The target is an RNA-binding S4 domain-containing protein.

Target sequence: MTGQRLDKWLWCARLAKTRSAATRLIADGKVRINGERVRKPSRLVQHGDVVTATPPGRLVVWRVLDAAERRGPAPLAQTLYDDLTPPLDETEGDAGSEARVGKRPTKRDRRRIDTFRALWS

Starting nanobody, numbered sequentially along the chain: QVQLQESGGGLVQPGSSLRLSCAASGFTFSDYPMHWVRQAPGKGPEWVSIIYRSSGSANYATSVKGRFSISRDNPSKTLYLQMNSLRPEDSAVYYCARLTPPGLWGYGGPPSFYRGQGTQVTVSS

In silico complex, binder last:
Amino acid sequence: MTGQRLDKWLWCARLAKTRSAATRLIADGKVRINGERVRKPSRLVQHGDVVTATPPGRLVVWRVLDAAERRGPAPLAQTLYDDLTPPLDETEGDAGSEARVGKRPTKRDRRRIDTFRALWS
Amino acid sequence: QVQLQESGGGLVQPGSSLRLSCAASGFTFSDYPMHWVRQAPGKGPEWVSIIYRSSGSANYATSVKGRFSISRDNPSKTLYLQMNSLRPEDSAVYYCARLTPPGLWGYGGPPSFYRGQGTQVTVSS
């Protein structure tokens, strides 16, 4: 049965910006697998597990779909899970959100573009 | 057979809004995250947005955040992109896409990239 360490999985899925941040989140008791609180960063996650986490100011509920050998760009990271987090009410309908002038591509954005071009026929 | 068909593009003035639609068929639409990508003439493709299988969760490229809104209606197998405050640099062919990059366990299936024929959006003063 295949599995991946929870700390690595959270880092690859981009819930945490670094492996160390993922480890701390787990050790602080802010992560559950299938409802069970987990404090061991080496705990394995498997396909179909539901990960619940409370990083600062957030709740996420993600179903594990796949794993990655390395942390990749955000579009690839997003394929590792299905986002089950209950949505906030759509009363925030955003026709009037103030727009910001677009920023230059970040390093992460550039990697996303490169991966996308490899798949673009 | 996976089919994606975009519509709703057009020629508009800066500051206008458009709503793009994408009709999907040939696969279980509700099982997949969906993307919008765009390509301006003479430029490489640019990822625009993703919406996850569950409604209400989405991410955007920084160039469109706050102006564009992605949504989906799983019963009608339709993906949408609401584009507000359009700018000349938003001019492009817009594609809806189903992207499956490589996964370590392979549960997403073989790597694949499906898109439709695209819909032209032109923002001109």
């Amino acid at each position: 049965m295949t599995g991946q360490r929870l700390d690595k999985w959270l880092w690859c899925a981009r819930l945490a910006k670094t492996r160390s941040a993922a480890t701390r989140l787990i050790a602080d008791g802010k992560v559950r697998i299938n409802g069970e609180r987990v404090r061991k960063p080496s705990r394995l996650v498997q396909h179909g597990d539901v990960v619940t986490a409370t990083p600062p100011g957030r709740l996420v509920v993600w179903r594990v779909l796949d794993a990655a050998e390395r942390r990749g760009p955000a579009p690839l990271a997003q394929t590792l899970y299905d986002d089950l987090t209950p949505p906030l009410d759509e009363t925030e309908g955003d026709a009037g959100s103030e727009a910001r002038v677009g920023k230059r591509p970040t390093k992460r954005d550039r990697r996303r573009i490169d991966t996308f071009r490899a798949l673009w026929s | 057979q996976v089919q994606l068909q975009e519509s709703g593009g057009g020629l508009v003035q800066p500051g206008s809004s458009l709503r793009l639609s994408c009709a999907a068929s040939g696969f279980t639409f509700s099982d997949y995250p969906m993307h919008w990508v765009r390509q301006a003439p003479g430029k490489g493709p640019e990822w625009v947005s993703i919406i996850y299988r569950s409604s209400g969760s989405a991410n955007y490229a920084t160039s469109v955040k706050g102006r564009f809104s992605i949504s989906r209606d799983n019963p009608s197998k339709t993906l949408y992109l609401q584009m507000n405050s359009l700018r000349p640099e938003d001019s492009a062919v817009y594609y809806c896409a189903r992207l499956t990059p490589p996964g370590l366990w392979g549960y997403g299936g073989p790597p694949s990239f499906y898109r439709g024929q695209g819909t032209q959006v032109t923002v001109s003063s």

All structures and outcomes here are computed predictions, with nothing measured in a lab.

Trial 1 changes the binder's P to N at position 33 and N to L at position 59, for a predicted gain. P33 has no steady contact, while N33 grazes target L65, Y81 and D82. L59 rests against target Q78, which N59 only brushes. Either added contact could help, and both mutations are carried forward.

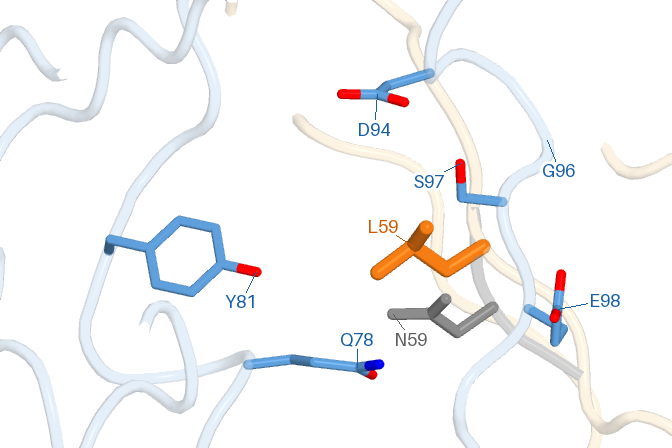
N to L at position 59 near target Q78 and Y81, with the old side chain gray, the new one orange and target residues blue. In every panel, a dashed line is a polar contact in that particular model; the discussion ignores those that don't recur across predictions.

Trial 2, I to D at position 50 with R to T at position 53, is a large predicted loss. In the best design so far, I50 lies against target Q78 and R53 forms a salt bridge with target D82. The variant cannot be placed reliably. Removing a positive charge and adding a negative one near target D82 and D83 is a plausible cause.

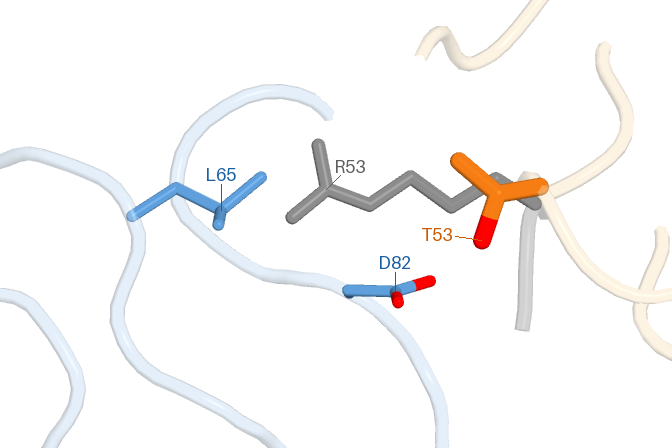
R to T at position 53, overlaid on the earlier pose, with target L65 and D82.

In trial 3, W to F at position 105 is computed to be unfavorable. W105, in CDR3, spans a broad target patch that includes T2, Q4, H47, V64 and D66. The smaller ring may cover it less well in this design, though the variant's pose is too uncertain to tell.

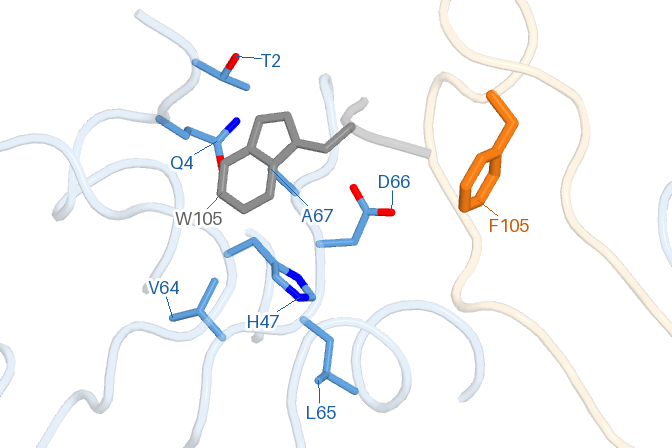
W to F at position 105, overlaid on the earlier pose, with target T2, H47, V64 and D66.

Trial 4 combines S to Y at position 55, L back to N at position 59 and G to Y at position 108, giving a predicted gain. S55 hydrogen bonds to the backbone of target D83 and touches L84; Y55 trades that bond for contact along target L84 to P87. Where glycine had no steady partner, Y108 hydrogen bonds to target H47 and lies against it and L65. Position 59 keeps its contact with target Q78. The added aromatic surface probably helps, although the pose also shifts and no mutation is isolated. All three are kept.

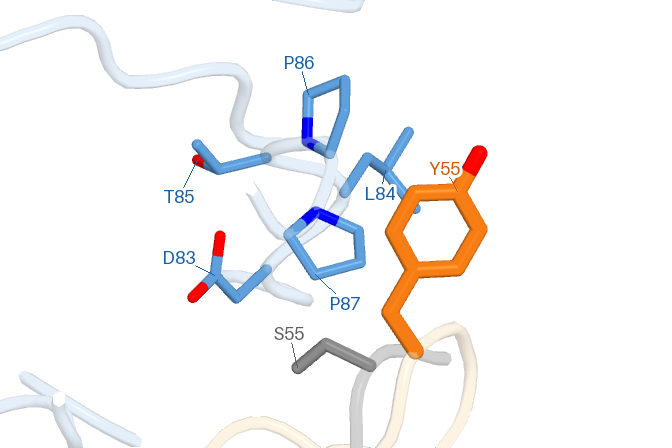
S to Y at position 55 beside target D83 through P87.

Trial 5 makes N to Y at position 33, Y to W at position 52 and W to T at position 105, and the predicted loss is large. No dependable pose emerges. Larger rings may crowd target Y81 and D82, where binder Y52 already sits, while threonine offers little of the surface that W105 spreads over its patch.

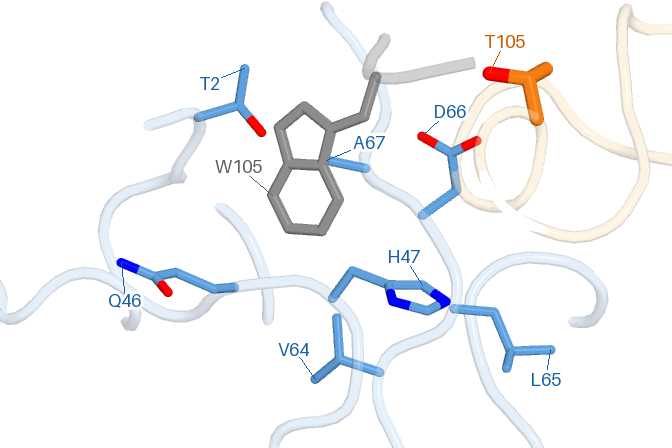
W to T at position 105, overlaid on the earlier pose, with target Q46, H47, V64 and D66.

Trial 6 tests Y to N at position 52, L to G at position 104 and W to F at position 105, a set computed to be strongly unfavorable. The variant has no trustworthy placement. All three side chains shrink, so lost packing is a reasonable guess, including that of Y52 on target Y81 to D83 and L104 on target A67 and A68. Glycine may also loosen the loop.

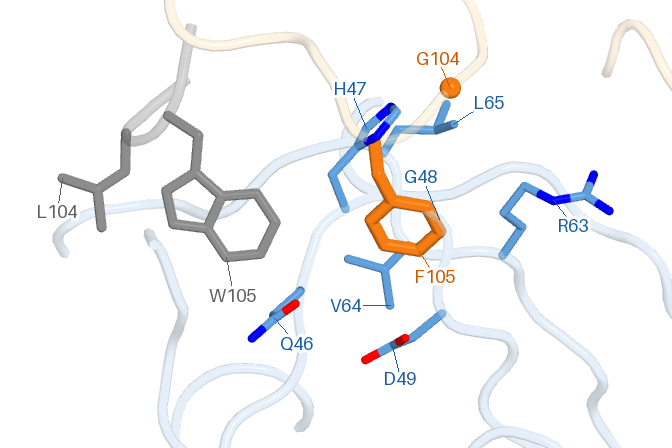
W to F at position 105 and L to G at position 104, overlaid on the earlier pose, with target Q46, H47 and V64.

Trial 7, P to F at position 101, brings a predicted loss. Proline touches target L76, T79 and W120. Phenylalanine keeps the first two and adds P75, F116 and L119, but the pose moves and binder Y108 loses its packing against target H47. The local additions may not repay that disturbance or the loss of proline's rigidity.

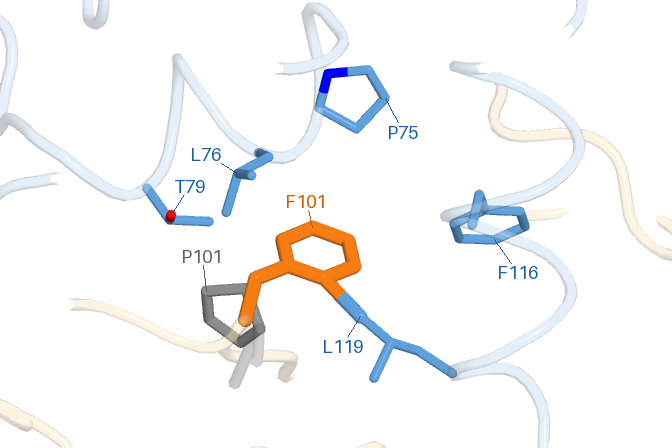
P to F at position 101, with the old binder overlaid on the new pose, near target L76, T79 and F116.

In trial 8, Y to W at position 55 and L to H at position 104 produce a large predicted loss. Beforehand, Y55 lies along target L84 to P87, and L104 against target A67 and A68. Polar histidine may suit those alanines poorly, or tryptophan may fit badly at 55, but the new contacts cannot be read with confidence.

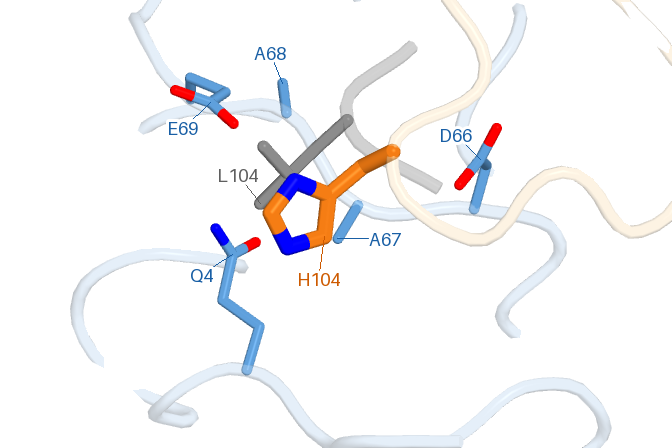
L to H at position 104 near target D66, A67 and A68.

Trial 9 changes Y to F at position 52 and is computed to be favorable. Removing the hydroxyl gives up hydrogen bonds to target Y81 and the Q78 backbone. In a shifted pose, the ring still meets target Y81, D82 and D83 and now also rests on Q78. This site seems to value ring packing above those bonds, and F52 joins the best design so far.

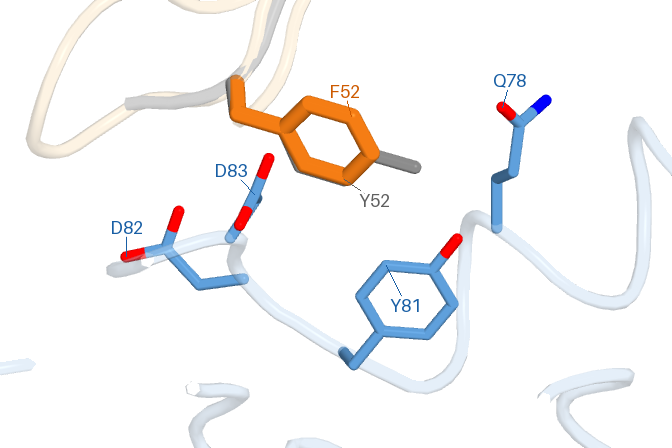
Y to F at position 52, with the old binder overlaid on the new pose, near target Q78 and Y81 to D83.

Trial 10 introduces N to V at position 33, G to Y at position 109 and Y to W at position 114, at a large predicted loss. Valine's side chain cannot replace the hydrogen bond from N33 to the target's Y81 backbone. Binder G109 and Y114 have no steady target contact but could influence loop shape. Without a reliable pose, the cause stays open.

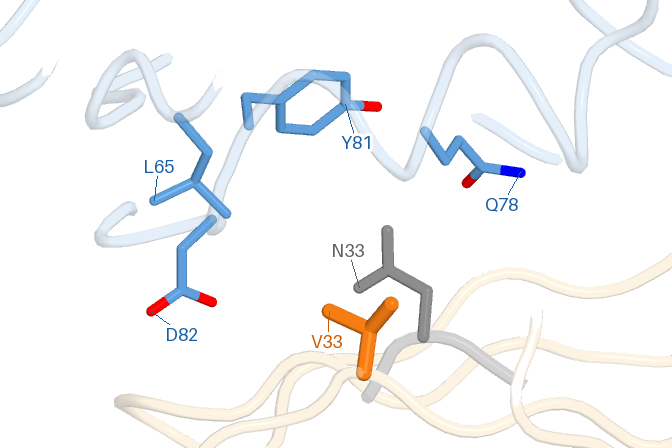
N to V at position 33 near target Q78, Y81 and D82.

Trial 11 pairs W to F at position 105 with Y to R at position 107, and the result is a predicted gain. F105 covers much of the tryptophan's patch and keeps its backbone hydrogen bond to target D66, though the bond to the target's T2 backbone goes. R107 touches target H47, as tyrosine did. The pose shifts, and binder L104 reaches target M1. Since F105 alone is unfavorable in trial 3, its effect may depend on R107 or on the mutations adopted since. Both changes are carried forward.

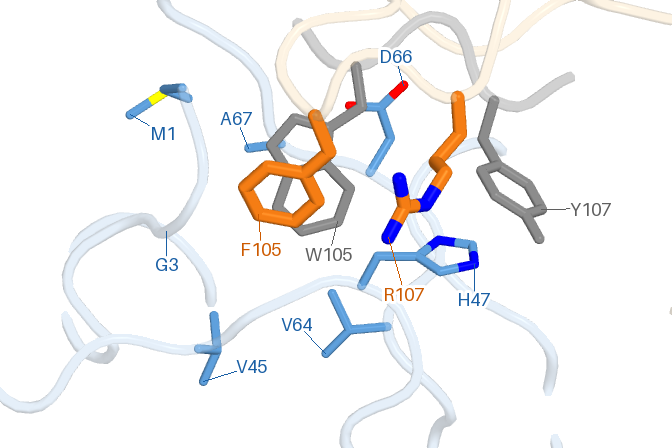
W to F at position 105 and Y to R at position 107, with target M1, H47 and D66.

In trial 12, G to Y at position 103 is computed to be strongly unfavorable. Glycine only skims target D66, and tyrosine finds no steady partner. Nearby, L104 loses target M1 and R107 loses target H47, which suggests that glycine permits a loop shape its neighbors need.

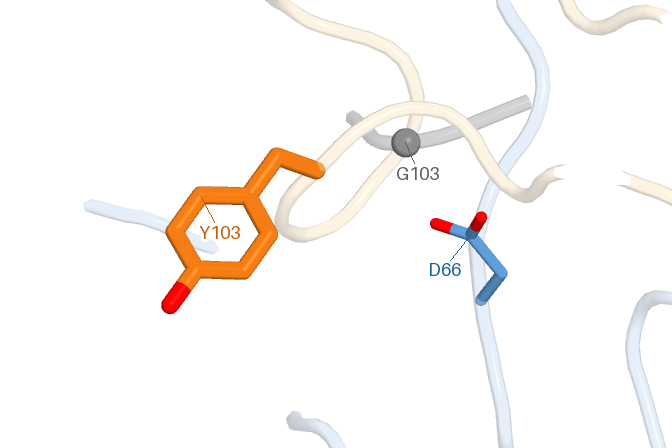
G to Y at position 103 beside target D66.

Trial 13, L to I at position 104, leaves the prediction essentially unchanged. Both isomers contact target M1, A67, A68 and E69 and hydrogen bond through their backbone to D66. An added backbone bond to target A67 brings no clear benefit, so L104 stays.

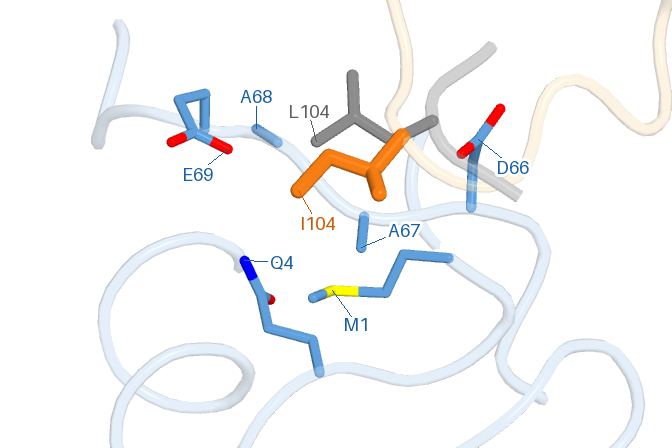
L to I at position 104 with target M1 and D66 to E69.

Trial 14 makes R to H at position 53, P to K at position 102 and R to Q at position 107, for a predicted loss. H53 hydrogen bonds to target D82 but lacks the salt bridge. K102 gives up proline's light touch on target A67 and A68, and Q107 loses target H47. Any of these could outweigh removing the like-charge pairing between binder R53 and target R63.

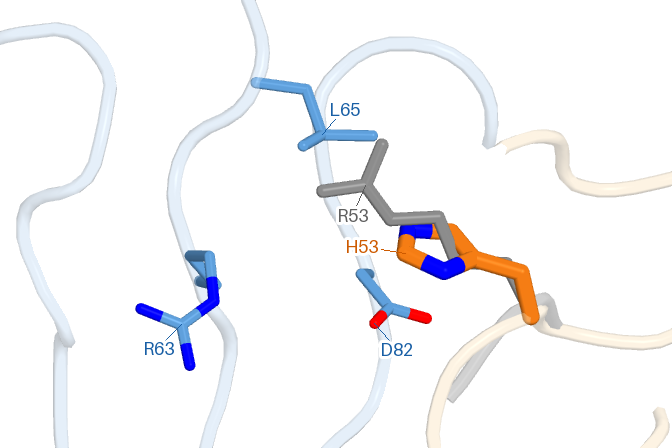
R to H at position 53 with target R63, L65 and D82.

Trial 15, L to W at position 104 with F to Y at position 113, is computed to be strongly unfavorable. W104 retains target A67 and A68 but loses M1 and E69. F113 nestles among target L76, F116, L119 and W120, whereas Y113 keeps only L119. The pose shifts, and framework V37 and Y95 lose target F116 and W120, respectively. A hydroxyl may be unwelcome in this hydrophobic cluster, though bulk at 104 could also be responsible.

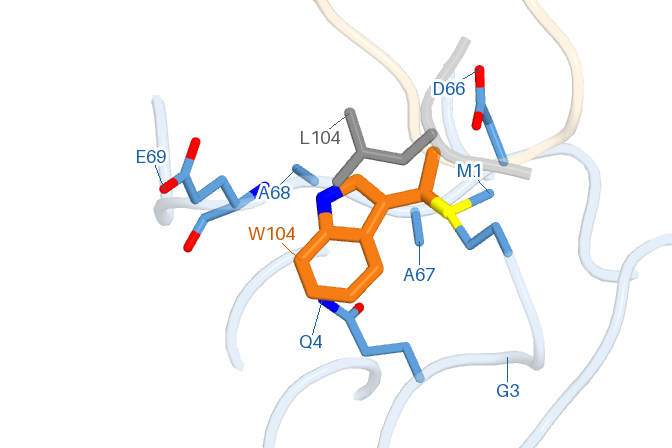
L to W at position 104 with target M1 and D66 to E69.

The best design overall comes from trial 11 and is a large predicted gain over the start. It carries N33, F52, Y55, F105, R107 and Y108.

Final sequence: QVQLQESGGGLVQPGSSLRLSCAASGFTFSDYNMHWVRQAPGKGPEWVSIIFRSYGSANYATSVKGRFSISRDNPSKTLYLQMNSLRPEDSAVYYCARLTPPGLFGRYGPPSFYRGQGTQVTVSS

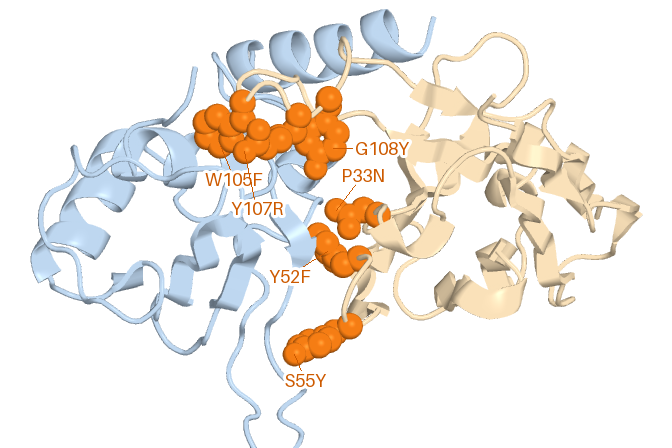
The final complex, with the target pale blue, the binder pale orange and side chains that differ from the start as orange spheres.

The predictions favor a binder that covers three areas of this target. On the helix bearing target F116, L119 and W120, they favor a largely hydrophobic face, supplied by binder V37, P45, W47, Y95 and F113. Of these, only F113 is varied, so the others' roles rest on modelled contacts.

Along target Q78 to L84, they favor phenylalanine over tyrosine at binder position 52, the one gain traced to a single mutation. The better designs also have a small hydrogen-bonding side chain at 33, arginine at 53 to pair with target D82, and tyrosine at 55 against target L84.

Around the target's N terminus, H47 and L65 to E69, they favor a CDR3 whose backbone at 104 and 105 hydrogen bonds to target D66. That loop does best with glycine at 103, leucine or isoleucine at 104 and an aromatic ring at 105, with F105 accompanied by R107 and Y108.

The predictions argue against large rings at binder positions 101 and 103. With less certainty, because the mutations come in groups, they also disfavor an acid at 50, losing the positive charge at 53, glycine, histidine or tryptophan at 104, a small side chain at 105 and a hydroxyl on the ring at 113.